The target is phospholipase A2 from Sordariomycetes, and the sequence shown may be one domain of it: MKFATVLATLAPAVLALPASDAAVNRRQTSITAITDQYLFSLTLPDFISRRNAKNPATLDWTSDGCTSSPDNPFGFPFVPACYRHDFGYQNYRIQNRFTESGKLSIDNNFKADLYFQCQTSSVQGVCNALADVYYAAVRAFGGGDASPGKREESQEDLVKVYEEKLEVYNKAVKEAQDKGLLPILE
The starting binder, a small protein of 68 residues, is: QKKRFLTRKEYRSIIRKFIRKLIRRHPPNGNTAALVKILRRKLKQADDGKTYFRFSAFFFFFIYKRLQ

This is the structural model for those sequences.
Amino acid sequence: MKFATVLATLAPAVLALPASDAAVNRRQTSITAITDQYLFSLTLPDFISRRNAKNPATLDWTSDGCTSSPDNPFGFPFVPACYRHDFGYQNYRIQNRFTESGKLSIDNNFKADLYFQCQTSSVQGVCNALADVYYAAVRAFGGGDASPGKREESQEDLVKVYEEKLEVYNKAVKEAQDKGLLPILE
Amino acid sequence: QKKRFLTRKEYRSIIRKFIRKLIRRHPPNGNTAALVKILRRKLKQADDGKTYFRFSAFFFFFIYKRLQ
Repeated sequence: MKFATVLATLAPAVLALPASDAAVNRRQTSITAITDQYLFSLTLPDFISRRNAKNPATLDWTSDGCTSSPDNPFGFPFVPACYRHDFGYQNYRIQNRFTESGKLSIDNNFKADLYFQCQTSSVQGVCNALADVYYAAVRAFGGGDASPGKREESQEDLVKVYEEKLEVYNKAVKEAQDKGLLPILE
Repeated sequence: QKKRFLTRKEYRSIIRKFIRKLIRRHPPNGNTAALVKILRRKLKQADDGKTYFRFSAFFFFFIYKRLQ
């Protein structure tokens, strides 16, 4: 009656990665997941709260927020959208993820953020038209360092869209000025 | 708050400075070359007195901040 059964533990095969390589890989994954959550899942107000706290501090929070000079003559409230767009570009560059596809995703979210900021404007039509110009501008001219990939539109097509959006904006401005909703520019 | 409108001279000066900075800091690529071409055309339009160039001036500041 002396039967001691040693149970064989079914341990899964653990990959014997170097600890430093595994730790670096896990940190990069966590940073990329947080970056994408902040870009594509948070509301814009929640993103701004994280930015104000610089949380996490390991991410790049540098941005001029479109505020370094008088570059919005009617004062449309685009600063929060610019903060998130700069955050996307900067952190994707640092993470070696700034591809044409990644850029497109960041730019598409920028457009949504700009429209969100326009909801408080007394001249939403003009604000939305300017948002379209901002989006078209980053599509055509922004992030020229994005890693090569197939663009669906040629550079010429993107420039044409930008010029079309600018004309729509100029017309919307004139209509609002004619109605007394915006000041006349000299 | 700092939403003053640009004079024609200020507009042209800003565009020239921006073109110089693009050429100096960014080797030509498709985006940079296309932007320089548009900026040179906007200089010509400013000389022709077209009013819409004043609305376009702040987009150069915006785009400049997004260049690599």
Every structure and every outcome below is computed; nothing here has been tested for binding in a laboratory.

The starting binder has no placement on the target that the model trusts, so it offers no contacts to reason from. What happens if two side chains change at once, L35→F in the middle of its second helix and R66→K near the end of its third? The modelled interface improves, and this pair becomes the parent. The model now settles on a placement. F35 rests against the target's F141, while K66 hydrogen-bonds to the target's H85 and forms a salt bridge with its D86. An aromatic ring meeting another, and a positive charge meeting a negative one, probably both suit this surface, but the step cannot say which change matters more.

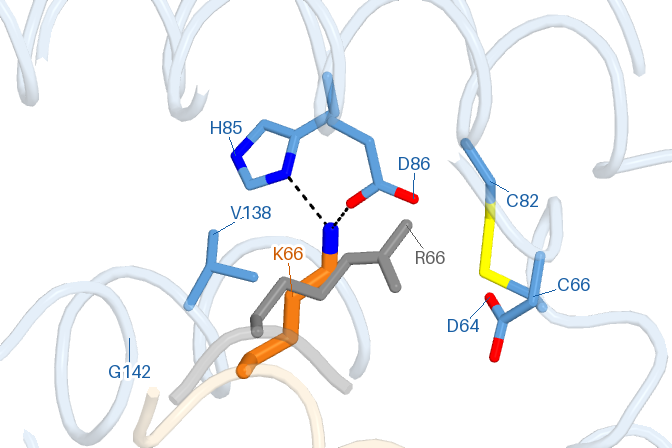
Close-up of R66→K, with the old side chain in gray, the new one in orange and target residues including H85, D86 and V138 in blue. These views use one predicted model apiece and draw its polar contacts as dashes; the text goes by what most predictions agree on, which may be fewer bonds.

Next consider G30→R, at the start of the second helix. Glycine has no side chain and makes no steady contact here; would a long, charged one help? The modelled interface improves again, and R30 joins the parent. The arginine forms a salt bridge with the target's E100, which is the likely benefit. It also lies against the target's R151, a like charge that may offset some of the gain.

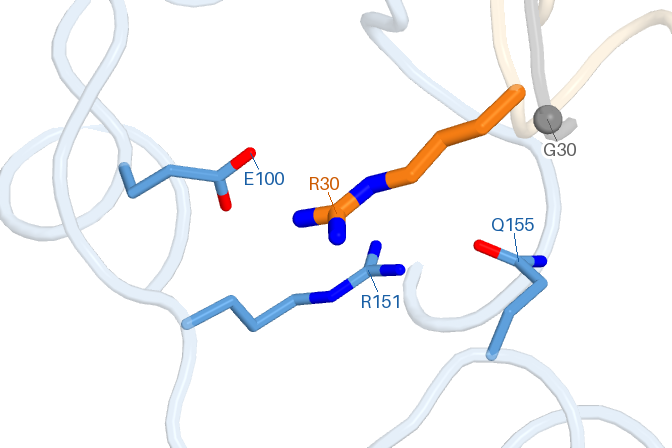
Close-up of G30→R, with the target's E100, R151 and Q155.

Two changes in the third helix come together: I63→M and K66→I. Can greasy side chains stand in for the lysine's polar contacts? The modelled interface holds about level, so the parent stays. M63 loses the steady contacts that I63 has with the target's A137, F141 and Y162. I66 gives up the links to H85 and D86 and touches F141 instead. The binder also shifts, and F58 picks up the target's L130 and Y169, which may help balance the losses.

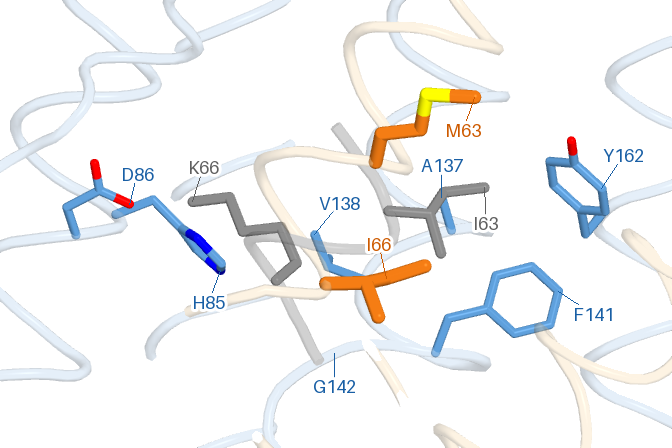
Close-up of K66→I and I63→M, with target residues including H85, D86, F141 and Y162.

What about F55→E, early in the third helix, where the parent's phenylalanine has no steady contact? The modelled interface deteriorates. E55 does touch the target's P73, so a new contact is no guarantee of a better design. The contacts alone do not explain the drop, and F55 stays in the parent.

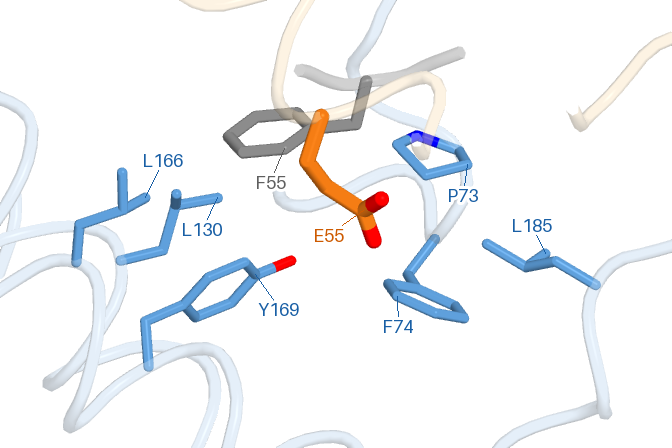
Close-up of F55→E, with target residues including P73, F74, Y169 and L185.

In the second helix, the small A34 lies against the target's Q155. Since glutamine is polar, might A34→N pair with it? The modelled interface deteriorates sharply, to the point that the model no longer finds a placement it trusts. Asparagine is larger as well as more polar, so either property could be the problem. The parent keeps its alanine.

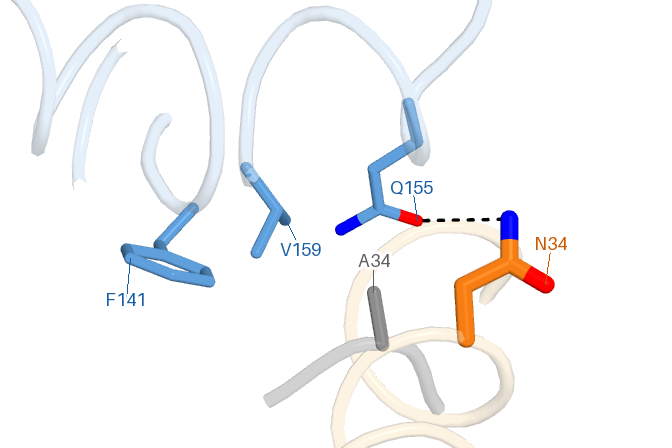
Close-up of A34→N, with the target's F141, Q155 and V159.

Now try K65→S, late in the third helix, where the lysine only grazes the target's D64. Does trimming it and removing its charge matter? The modelled interface stays about the same, and the parent is unchanged. S65 grazes D64 just as lightly. The lysine has no salt bridge here to lose, which probably explains the small effect.

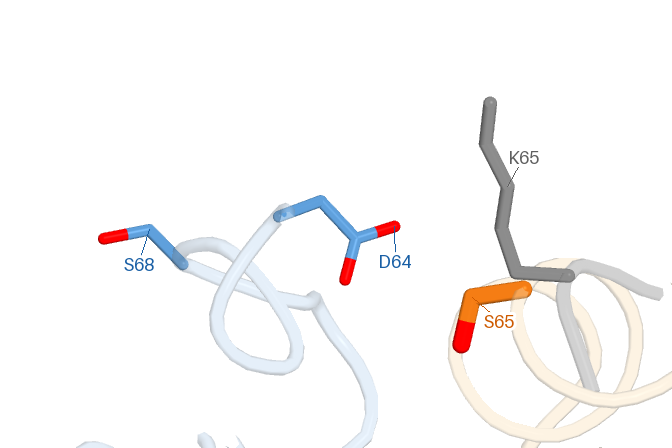
Close-up of K65→S, with the target's D64 and S68.

Position 66 returns, this time with its charge reversed: K66→E. Should an acid next to the target's D86 be costly? The modelled interface barely moves, and the parent stays. E66 does lose the salt bridge and sits near D86 as a like charge. Elsewhere, though, the side chain of R30 gains a hydrogen bond to the backbone of the target's G144, and that of N31 gains one to the backbone of F141. These may make up for the loss.

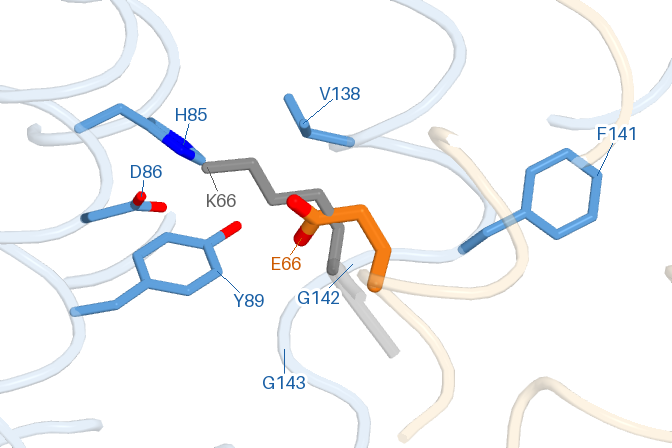
Close-up of K66→E, with target residues including H85, D86, F141 and G143.

If asparagine fails at position 34, would a greasy side chain do better? The change is A34→L. The modelled interface again deteriorates sharply, and again no trusted placement remains. Leucine and asparagine differ in polarity, but both are bigger than alanine, so a lack of room beside the target is the likelier reason. A34 stays in the parent.

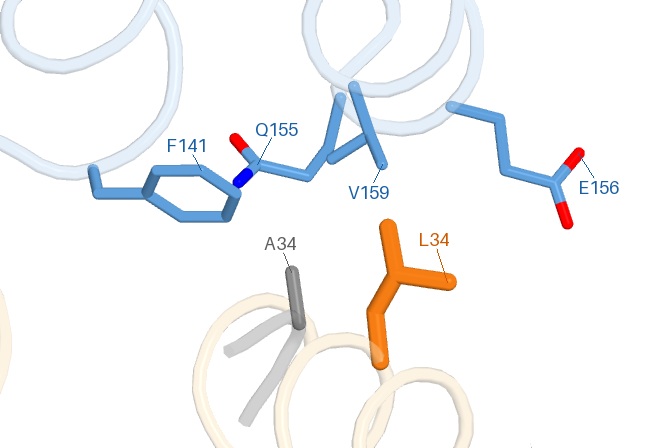
Close-up of A34→L, with the target's F141, Q155, E156 and V159.

Two neighbors at the start of the second helix change together: R30→L and N31→S. In the parent, R30 pairs with the target's E100, while N31 hydrogen-bonds to R151 and to the backbone of G142. Can the design spare this polar pair? The modelled interface deteriorates sharply and the trusted placement is gone. Leucine cannot form the salt bridge, and serine is shorter than asparagine, but the step does not separate the two effects. The parent keeps both residues.

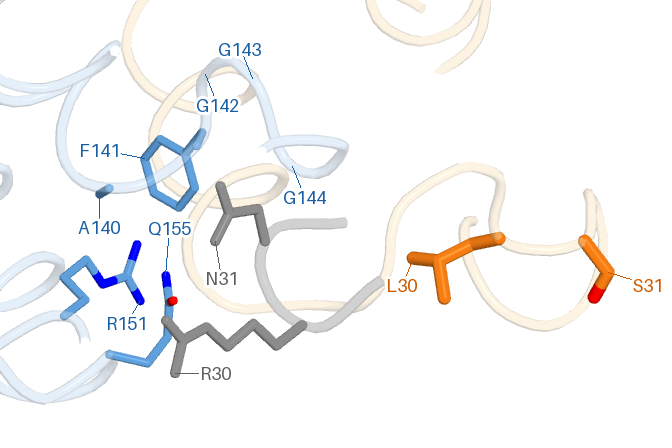
Close-up of N31→S and R30→L, with the variant laid onto the earlier design's pose and target residues including G142, R151 and Q155.

Near the binder's front end, in a loop, F5 lies against the target's L185 and E186. Does F5→N give up something important? The modelled interface stays about where it was, and the parent does not change. N5 still touches E186 but loses L185. This edge of the contact seems to tolerate a smaller, polar side chain.

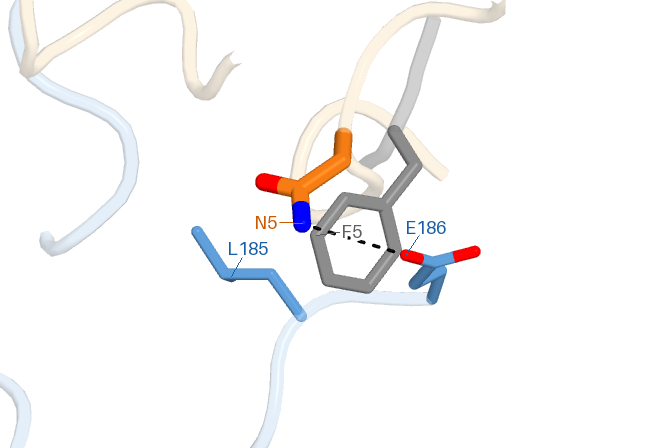
Close-up of F5→N, with the target's L185 and E186.

In the same loop, K2→L swaps a charge for a greasy side chain at a spot with no steady contact. Is the new surface useful? There is no real difference in the modelled interface, so the parent carries on. L2 now touches the target's P70, and R4 reaches E186, but F5 loses its hold on E186. Gains and losses may simply cancel.

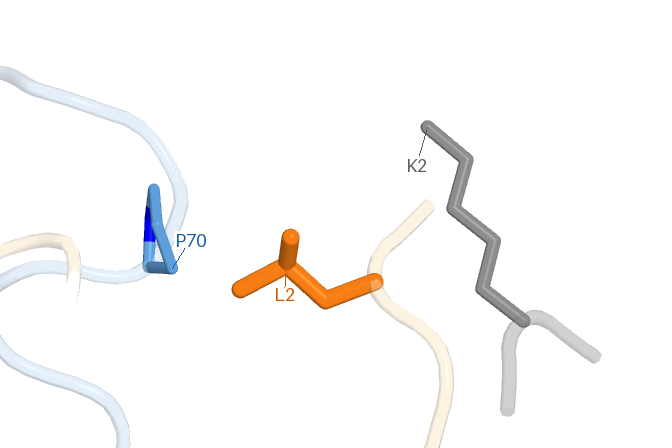
Close-up of K2→L, with the old binder laid onto the new pose and the target's P70.

At the end of the third helix, K66→N and L67→V arrive together. Both new side chains are smaller than the old; is that harmless? This time the modelled interface deteriorates, and the parent stays. N66 keeps only the backbone-to-backbone hydrogen bond with the target's G143, and V67 has just a light touch on F141, G142 and G143. Lost reach is a plausible cause, though the blame cannot be divided between the two.

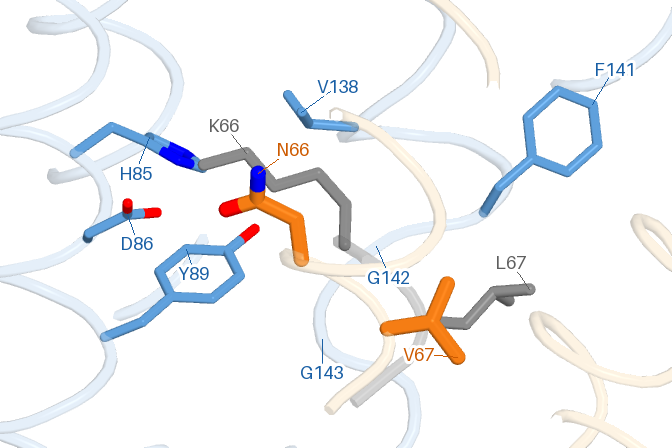
Close-up of K66→N and L67→V, with target residues including H85, D86, F141 and G143.

Three changes come next: R54→D in the loop before the third helix, F59→I within that helix, and Q68→R at the binder's last residue. What does the mix do? The modelled interface improves, and all three enter the parent. I59 still touches the target's V133 but trades Y134 for Y162, D54 grazes N170, and R68 has no steady contact yet. The binder's I38 also gains Y162. No single change can be given the credit.

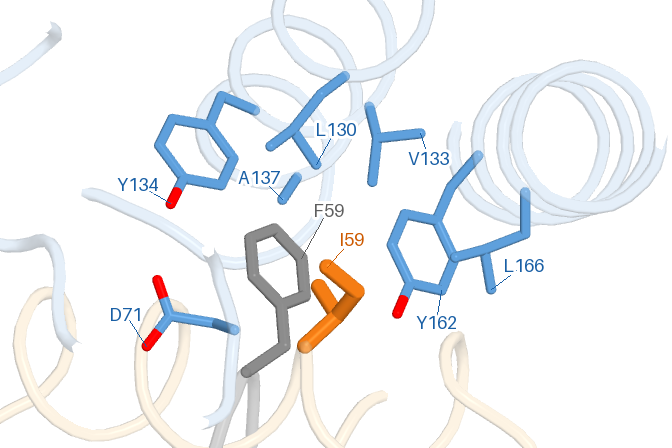
Close-up of F59→I, with target residues including V133, Y134 and Y162.

I38→L is a subtle change in the second helix: same size, different branching. Can that matter where the side chain already lies against the target's F141 and Y162? It can, for the modelled interface improves and L38 joins the parent. L38 keeps both contacts. What differs lies nearby, where K42 now forms a salt bridge with the target's E163, a pairing of opposite charges that may account for the gain.

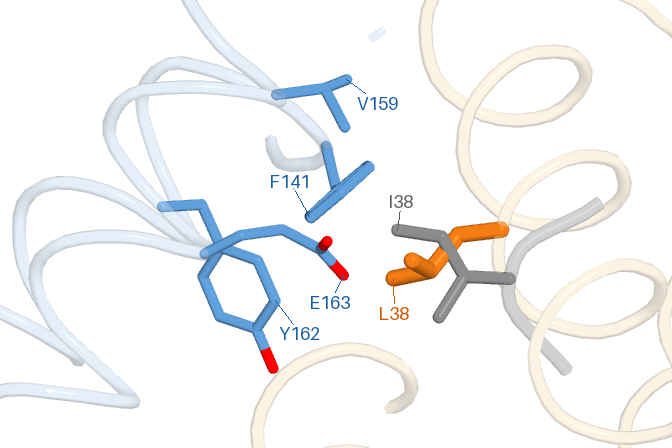
Close-up of I38→L, with the target's F141, V159, Y162 and E163.

With the parent improved, does position 66 still accept a greasy side chain? The change is K66→V. The modelled interface deteriorates sharply, and the parent keeps its lysine. V66 touches the target's F141 but cannot pair with D86. That cannot be the whole story, since isoleucine (alongside M63) and glutamate cost little in an earlier parent. Here the binder also shifts, and K42 loses its salt bridge with E163.

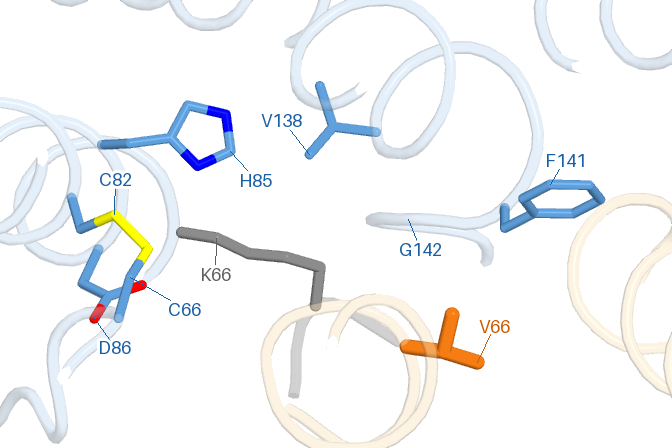
Close-up of K66→V, with target residues including H85, D86, V138 and F141.

Finally, L22→V sits in the first helix, which has no steady contact with the target at this position. Can a change there register at all? The modelled interface improves, and V22 enters the parent. Valine touches nothing on the target either. The one new contact is distant, a salt bridge between the binder's R68 and the target's D64, and the contacts do not show how V22 would bring it about.

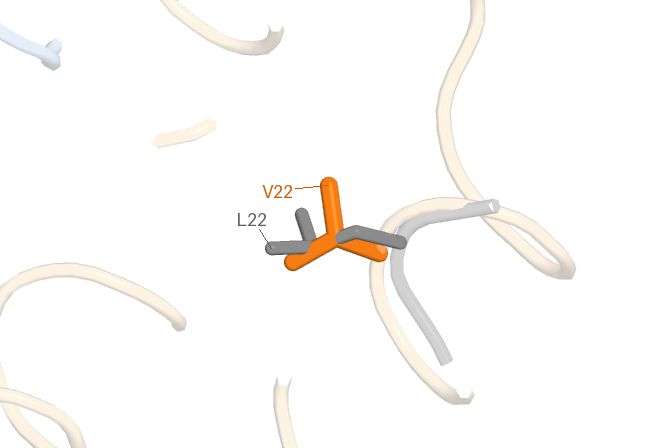
Close-up of L22→V, where no target residue is close enough to be drawn.

That last parent is the best design overall, with a confidently predicted interface and a computed result far better than the start's: QKKRFLTRKEYRSIIRKFIRKVIRRHPPNRNTAAFVKLLRRKLKQADDGKTYFDFSAFIFFFIYKKLR

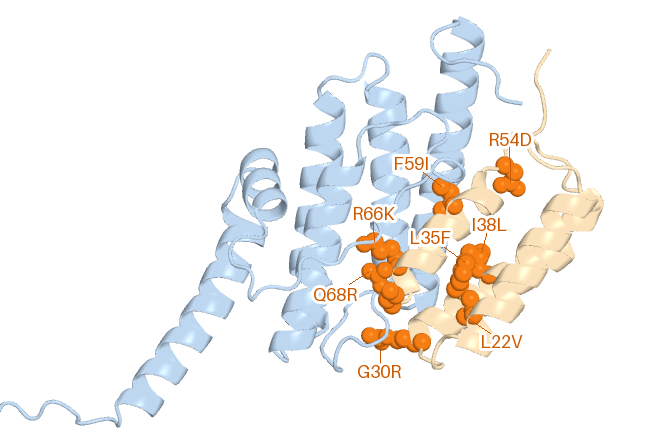
The whole final complex, with the target in pale blue, the binder in pale orange and the side chains that differ from the start as orange spheres.

What, then, do the predictions favor against this target? They favor a greasy center, where the binder's F35, L38, I59, F62 and I63 meet target residues such as F141, Y162, V133 and A137. Position 34 needs to stay small, as both larger side chains tried there fail badly. Around that center, charges should find their opposites: R30 with the target's E100, R41 and K42 with E163, and R68 with D64 and D86. N31 adds hydrogen bonds at the target's G142, G144 and R151, and losing it together with R30 is very costly. Lysine is the safest choice at position 66, but the evidence is mixed: glutamate is tolerated, valine is not, and the value of any residue there may depend on the rest of the design. An acid at position 55 is best avoided, whereas positions 2, 5 and 65 look forgiving.